The starting design was an 80-residue minibinder aimed at a transmembrane protein from Candidatus Magnetomorum sp. HK-1, or possibly one domain of it.

Target sequence: MFSNRLYKILLFLIICLPAHALAQDRAQLMKAGFIAKFVQFTTWPAELSNQSDEFLITVIGKGSIHGVFEKLFKNKKFKDSPIKVKHISKVDDINNPNILFITRDMSSELNNIFEKIRNKSIMTVSDTDGFCKKGVLINFYITDKGTLHFELNSTVIKQTPLKINLLLLEIARVIH

Starting binder: MAEEFSLDELEELLKSMLDNVKSEKGKKFLYKFVWGLFTIADDFGDDPPSSEKSKEAKKRLEKILKARGFDVDEDDEEEE

Here is the predicted structure of the unmutated complex.
Amino acid sequence: MFSNRLYKILLFLIICLPAHALAQDRAQLMKAGFIAKFVQFTTWPAELSNQSDEFLITVIGKGSIHGVFEKLFKNKKFKDSPIKVKHISKVDDINNPNILFITRDMSSELNNIFEKIRNKSIMTVSDTDGFCKKGVLINFYITDKGTLHFELNSTVIKQTPLKINLLLLEIARVIH
Amino acid sequence: MAEEFSLDELEELLKSMLDNVKSEKGKKFLYKFVWGLFTIADDFGDDPPSSEKSKEAKKRLEKILKARGFDVDEDDEEEE
């Protein structure tokens, strides 16, 4: 009696665990896909772009998200430029990327980051609750139903040199 | 393989985001945004999805929008 119930519970857990792992992997893939669409709907003014022939994505902070981006963007191009992923830990090492992805552990450095990149054509992206409200341009979040959405800071949109297709505001959670 | 999203993933994404989109122009843009995720290989310059899989994906996404009261123009291009 009890061994049969334990077997059914264990079998259910085994089936559910692979599904949860796949959902997390698919969420990271979806973030990369969303970034590609953000790039498609954004123009970096040529006078304010970095000096590289590469499209530079810099990840600042701890964690492994840079490895996910390196794998997914390997041998890929944004706007006919090869994509390079760079990982740094210090604000002073930010060197004019096209995209700056800001990890959760950088929460106390946000103001220093914003000062460093002020008036530069840098798309700031994060996946940490509250970061968009603090001034990050684009922040990913997961809904209660497990679906990836994003929020945009409408004040930062008005201040950035980036030329962003404002139709993105129609499909984002807008932070003022 | 990692660049390709399943049709079920795209449908669930569209349904979830559509709940928050109020304007007709926003719904049209959302369709193009989600459709663009399906065709992301073209944006990266890799091999495009098969024409049959692409037509099925477009049909399924348009059906969701029609069920929510919005008709998508069949000839719309992906937006830059």
């Amino acid at each position: 009696m009890f061994s049969n119930r334990l077997y059914k519970i264990l079998l259910f857990l085994i089936i559910c665990l692979p599904a949860h792992a796949l959902a997390q992997d698919r969420a990271q893939l979806m973030k990369a896909g969303f970034i590609a669409k953000f790039v498609q709907f954004t123009t970096w003014p040529a006078e304010l772009s970095n000096q590289s022939d590469e499209f530079l994505i810099t990840v600042i902070g701890k964690g492994s998200i840079h490895g996910v981006f390196e794998k997914l963007f390997k041998n890929k191009k944004f706007k006919d430029s090869p994509i390079k992923v760079k990982h740094i830990s210090k604000v002073d090492d930010i060197n004019n990327p096209n995209i700056l992805f800001i990890t959760r552990d950088m929460s106390s450095e946000l103001n220093n980051i914003f000062e460093k990149i002020r008036n530069k054509s840098i798309m700031t992206v994060s996946d940490t609750d509250g970061f968009c409200k603090k001034g990050v341009l684009i922040n990913f979040y997961i809904t209660d139903k497990g679906t990836l959405h994003f929020e945009l800071n409408s004040t930062v949109i008005k201040q950035t040199p980036l030329k962003i297709n404002l139709l993105l505001l129609e499909i984002a959670r807008v932070i003022h | 393989m990692a660049e390709e999203f399943s049709l079920d993933e795209l449908e669930e994404l569209l349904k979830s985001m559509l709940d928050n989109v109020k304007s007709e122009k926003g719904k049209k843009f959302l369709y193009k945004f989600v459709w663009g995720l399906f065709t992301i290989a073209d944006d990266f310059g890799d091999d495009p999805p098969s024409s049959e899989k692409s037509k099925e994906a477009k049909k399924r996404l348009e059906k969701i929008l029609k069920a929510r009261g919005f008709d998508v123009d069949e000839d719309d291009e992906e937006e830059e």

The binder's second helix laid F29, L30, F33, L37, I40 and F44 along a largely hydrophobic target surface running from L167 and I171, past F34, to F73 and F78. Its first helix reached the target's R26, F34, T147 and H149, and its N-terminal loop lay against the target's R26, L29 and M30.

All structures were predicted, and every effect came from comparing modelled interfaces, not from measurement. Each mutant was made from the running best, initially the starting design, and judged against it.

The first mutant was F5→K/F44→P. Binder F5 had packed on the target's L29 and M30, and F44 on its A36, F73, K76 and F78. Computed binding went down sharply. K5 found no stable partner, and P44 touched only target L72. Losing two aromatic side chains probably stripped hydrophobic cover from the site, and proline may also have disturbed the helix.

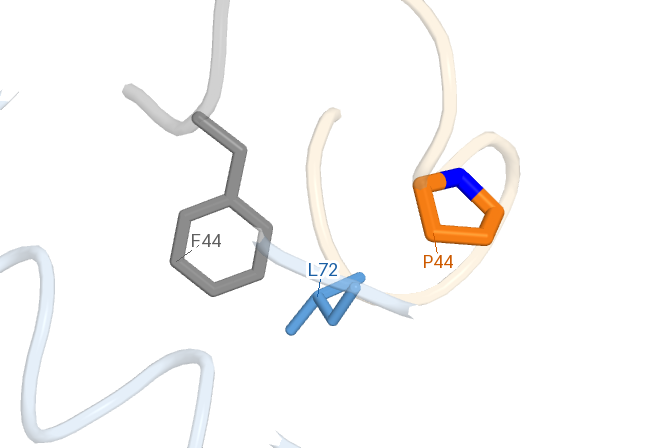
F44→P near target L72, with the old binder overlaid on the new pose; old side chains are gray, new ones orange and target residues blue. Dashes in these pictures mark polar contacts in a single prediction; a bond that most other predictions lack is treated as absent in the text.

In S6→K/L30→F, the serine had only grazed target R26, while the leucine had rested on target I171. The pair was predicted to diminish binding greatly. No reliable pose emerged, so explanations are tentative: phenylalanine may have crowded I171, or lysine may have been repelled by R26.

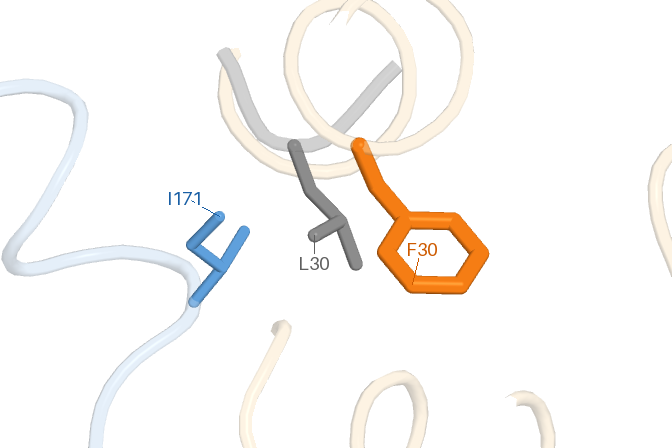
L30→F beside target I171.

D43→N/F44→W changed an aspartate at the fringe of the target's K37, Q40 and K77, along with the phenylalanine near its F73 and F78. Computed binding held about level. N43 made a backbone hydrogen bond with target K76, and W44 moved onto the target's L29, A32, G33 and L72. A larger ring apparently found enough alternative packing to compensate.

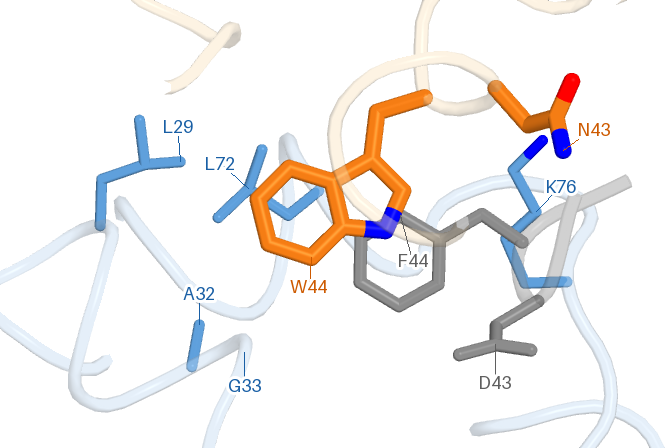
D43→N/F44→W with target L29, A32, G33, L72 and K76, the old binder overlaid on the new pose.

Next came S16→Q/F29→Y. Binder S16 had lain against target T147 and hydrogen-bonded to H149; F29 had nestled among the target's F41, L167, L168 and I171. Computed binding fell steeply, and the model could not place the binder with confidence. Glutamine may have been too long, or tyrosine's hydroxyl unwelcome among hydrophobic neighbours.

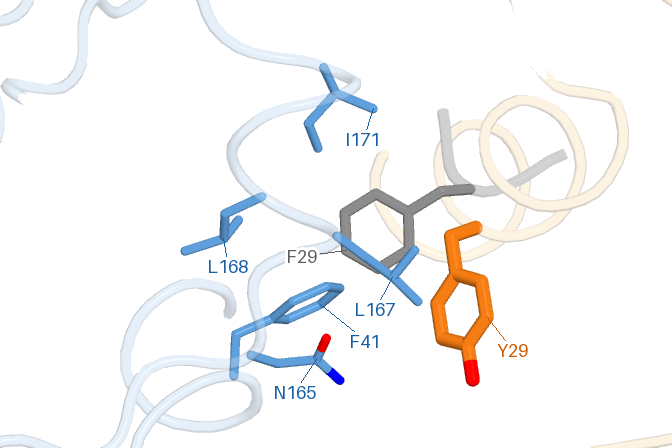
F29→Y among target F41, N165, L167, L168 and I171.

G26→K/E79→A replaced a glycine that brushed the target's E170 and I171 and a tail glutamate with no lasting contact. The swaps were predicted to diminish binding severely, leaving no trustworthy pose. Lysine might seem a natural partner for E170, but glycine often marks a spot with no room for a side chain, and that may have applied here.

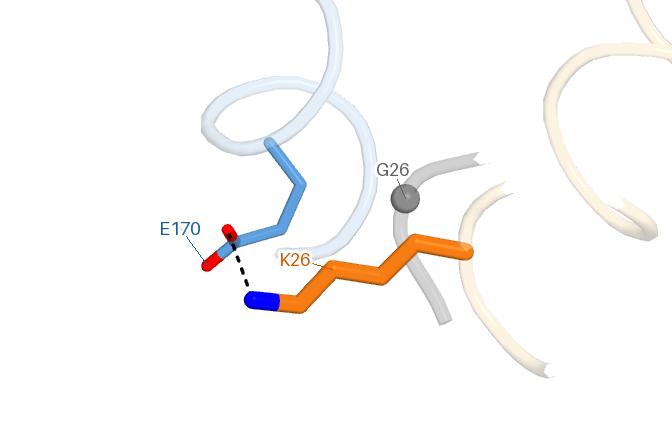
G26→K beside target E170.

E9→D/S16→L shortened the glutamate salt-bridged to target R26 and replaced the serine bonded to target H149. Computed binding went far down. D9 kept the salt bridge and L16 still packed on T147, but the H149 hydrogen bond disappeared, as did binder E4's backbone bond to R26. Leucine has no polar group to offer histidine, which plausibly contributed.

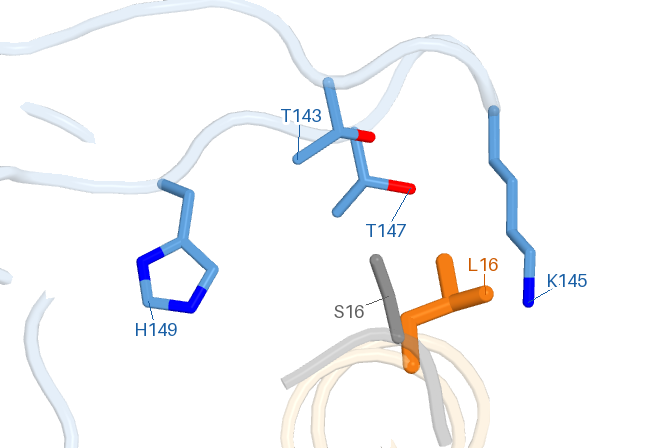
S16→L with target T143, K145, T147 and H149.

In F29→W/E78→K, the phenylalanine had filled the target's pocket around L168 and I171, while the tail glutamate had no steady partner. Computed binding dropped heavily. W29 retained only target L167, and K78 stayed unengaged. The likeliest reading is that tryptophan was too bulky for a pocket that fitted phenylalanine.

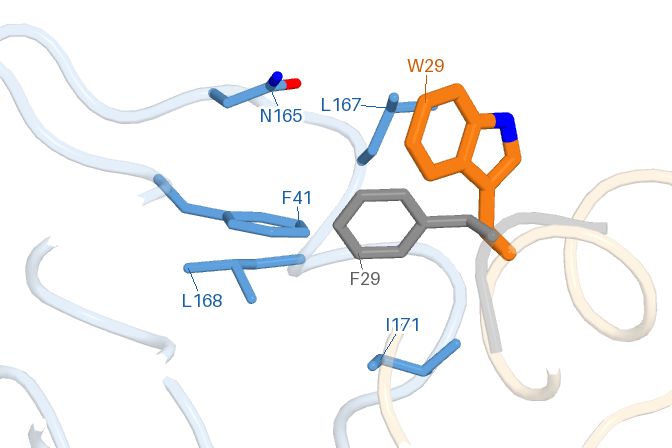
F29→W with target F41, N165, L167, L168 and I171.

E79→D/E80→Q altered two tail residues, neither in regular contact with the target. Computed binding was essentially unchanged. The replacements also stayed clear, as would be expected of mild swaps in a loose tail.

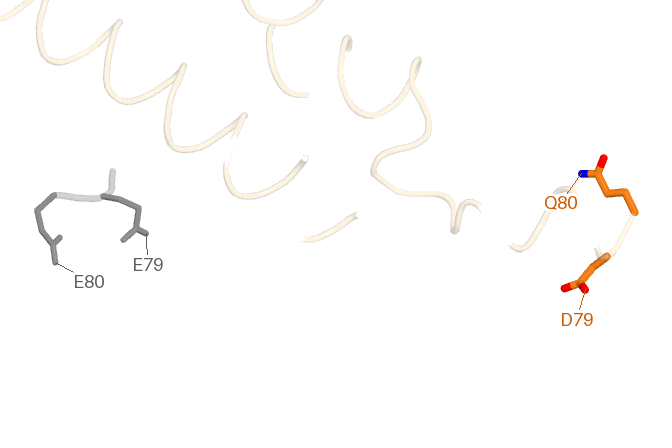
E79→D/E80→Q, the old binder overlaid on the new pose, with no target residue close enough to draw.

E4→K/F5→I returned to the N-terminal loop, where E4 made a backbone hydrogen bond to target R26 and F5 covered target L29 and M30. This mutant was predicted to boost binding and became the running best. K4 kept the bond, and I5 packed on the same residues. A backbone bond can survive a charge reversal, and isoleucine may have fitted the patch more neatly, but the contacts did not show which swap helped.

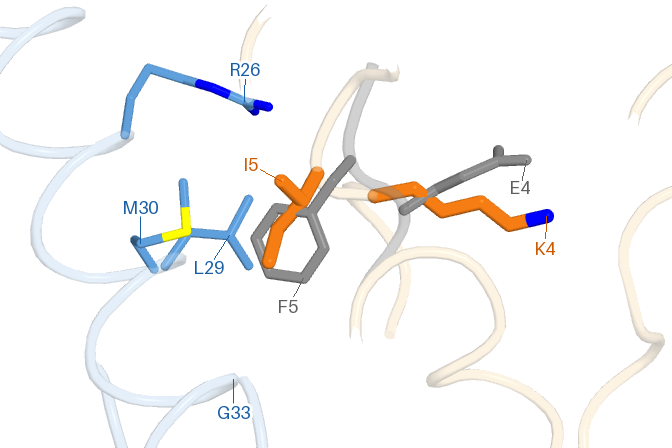
E4→K/F5→I against target R26, L29, M30 and G33.

E3→R/S16→G exchanged a glutamate skimming target L29 and the serine facing target T147 and H149. Computed binding went down by a wide margin. R3 reached target L72, while G16 lost the hydrogen bond and hardly met either former partner. Binder K32 also left target F41, and binder F44 left target K76. Glycine probably gave up both a polar contact and some helix stability.

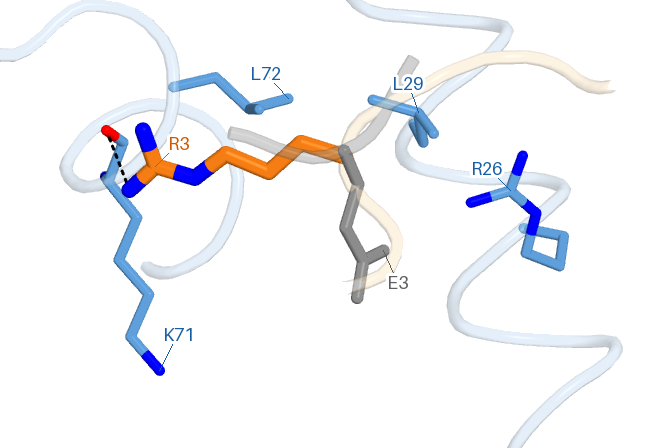
E3→R with target R26, L29, K71 and L72.

S16→T/F44→Q changed that serine again, along with the ring lying on the target's F73, K76 and F78. The combination was predicted to diminish binding. T16 hydrogen-bonded to target T147 and H149 and packed on K145, whereas Q44 merely grazed K76. Since threonine preserved the hydroxyl, the lost aromatic packing was the likelier cause.

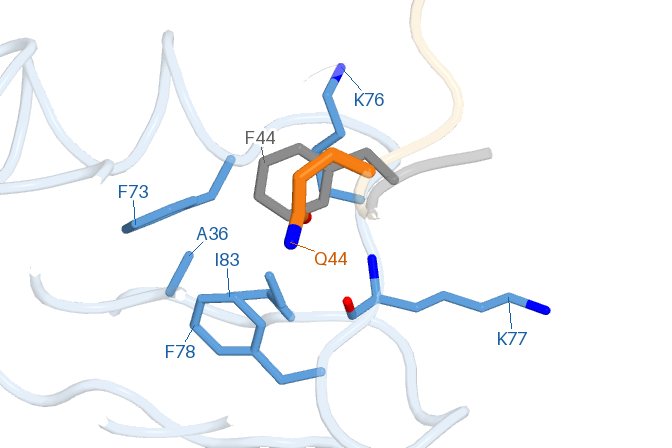
F44→Q with target A36, F73, K76, K77, F78 and I83.

S54→Y/K59→E lay in the binder's third helix, where neither residue had a steady target contact. Computed binding went up, and this mutant became the running best. The new side chains also stayed off the target, although binder F33 gained packing on target F41. Any effect was presumably indirect, and the contacts did not explain it.

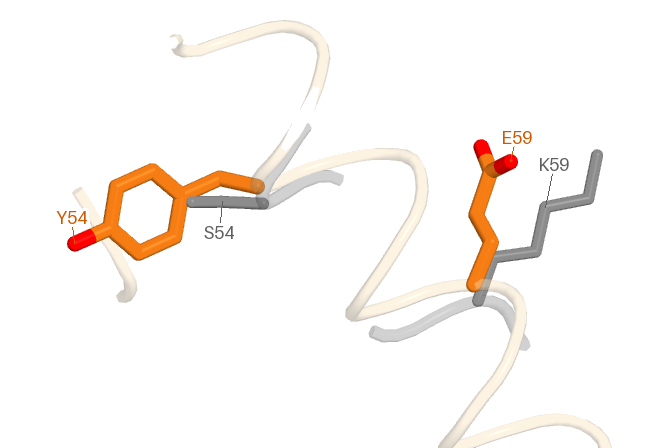
S54→Y/K59→E, with no target residue near enough to show.

In E12→K/A41→L, the glutamate had lightly touched target T147, and the alanine had no persistent contact. Computed binding stayed much the same. K12 packed on T147 and hydrogen-bonded to the backbone of target K145. L41 settled on target L29 and M30, but binder I5 lost them, so part of the apparent gain was probably just an exchange.

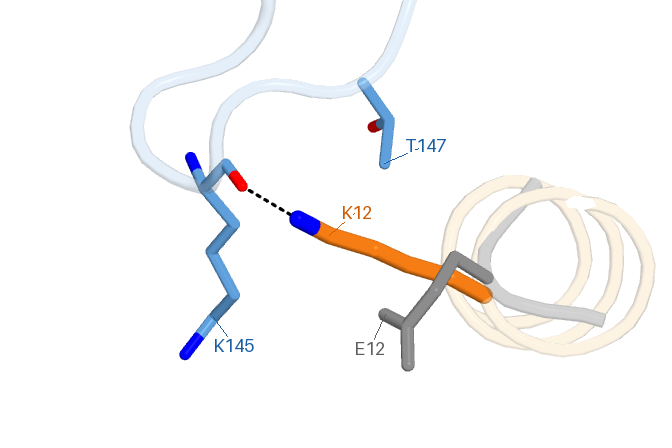
E12→K beside target K145 and T147.

E9→R/L37→M reversed the charge paired with target R26 and replaced the leucine lying on the target's G33, F34 and K37. Computed binding plunged. M37 kept those contacts and added target M30, but R9 put a positive charge next to R26, and binder K4 lost its backbone bond there. Repulsion in place of a salt bridge was the more probable cause.

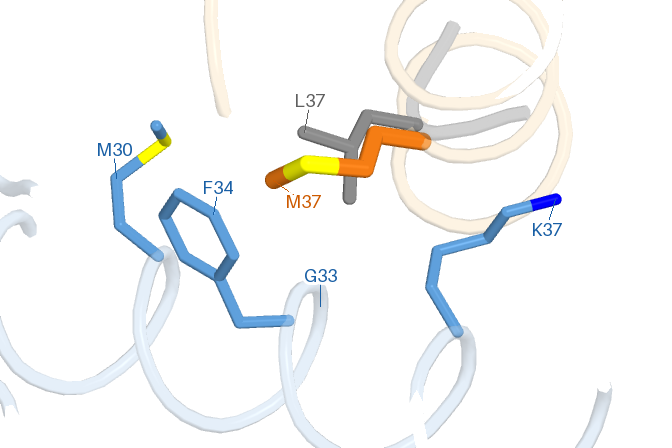
L37→M with target M30, G33, F34 and K37.

E9→D/L13→F shortened the same salt-bridging glutamate and enlarged the leucine resting on target F34. This was predicted to diminish binding. F13 kept F34 and added target H149, but D9 scarcely reached R26, and binder K4's bond to it vanished. Aspartate had managed the salt bridge earlier, so its shorter reach may have been marginal, or the new ring may have shifted the helix.

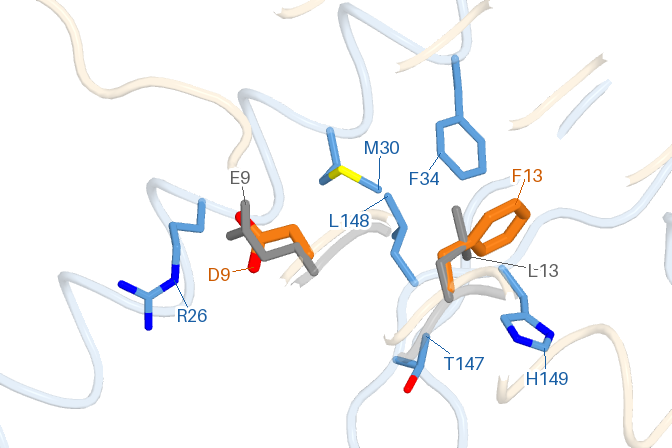
E9→D/L13→F with target R26, M30, F34, T147, L148 and H149.

N20→D/K25→R involved an asparagine at the edge of target H149 and a lysine that packed on target L167 and E170, forming a salt bridge with the latter. Computed binding showed no clear change. D20 remained peripheral, while R25 kept the L167 packing and the salt bridge. Either long, positive side chain seemed to serve.

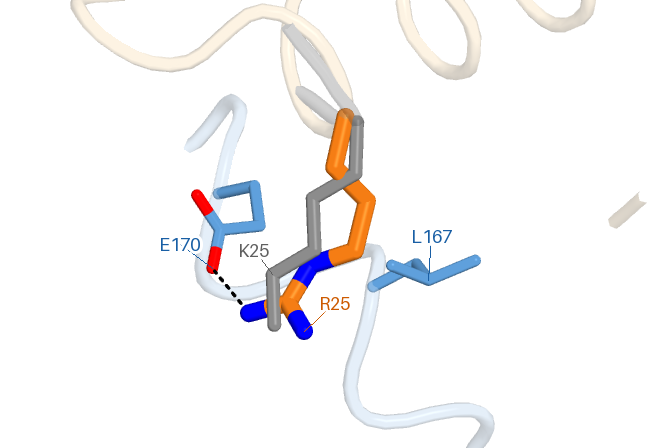
K25→R with target L167 and E170.

F44→P/E80→Q paired the ring on the target's F73, K76 and F78 with a free tail glutamate. Computed binding went down. P44 only brushed K76, Q80 found no partner, and binder D43 lost a salt bridge to target K37. Because E80→Q had appeared in an earlier neutral mutant, proline was probably responsible, through lost packing or a distorted helix.

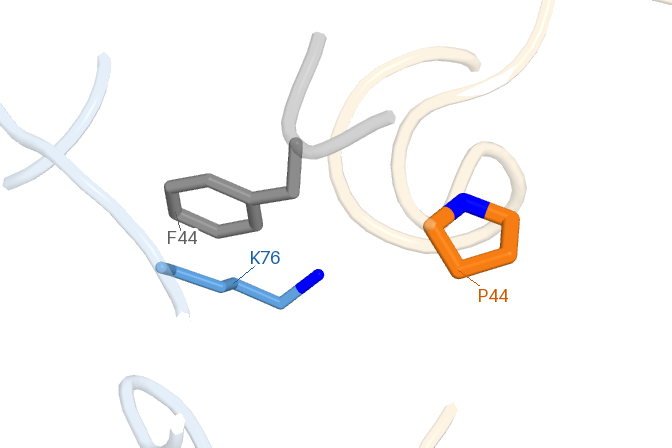
F44→P near target K76, with the old binder overlaid on the new pose.

The best design overall carried E4→K/F5→I/S54→Y/K59→E. Its computed binding was far above that of the start, and its interface was predicted with confidence.

Final binder: MAEKISLDELEELLKSMLDNVKSEKGKKFLYKFVWGLFTIADDFGDDPPSSEKYKEAKERLEKILKARGFDVDEDDEEEE

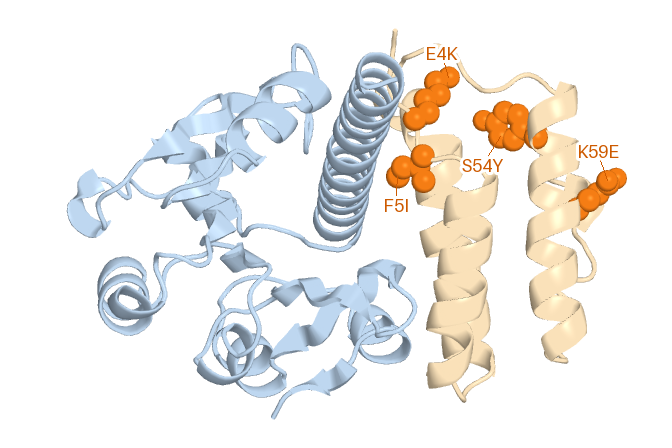
The final complex, target pale blue and binder pale orange, with side chains that differ from the start as orange spheres.

For this target, the predictions favored a hydrophobic helix face bordered by well-matched polar contacts, though paired swaps left individual contributions uncertain. Binder F29 suited the target's pocket of F41, L167, L168 and I171, with L30, F33 and L37 continuing the packing toward target F34. Position 44 favored an aromatic ring, either phenylalanine on target F73 and F78 or tryptophan nearby, and position 5 a hydrophobe such as isoleucine on target L29 and M30.

Around that core, the models favored glutamate at binder position 9 for target R26, a small hydroxyl side chain at 16 for target H149, and lysine or arginine at 25 for target E170. The swaps to avoid, on these predictions, were added bulk at 26, 29 or 30, a positive charge at 5 or 9, loss of the hydroxyl at 16, and proline or glutamine at 44.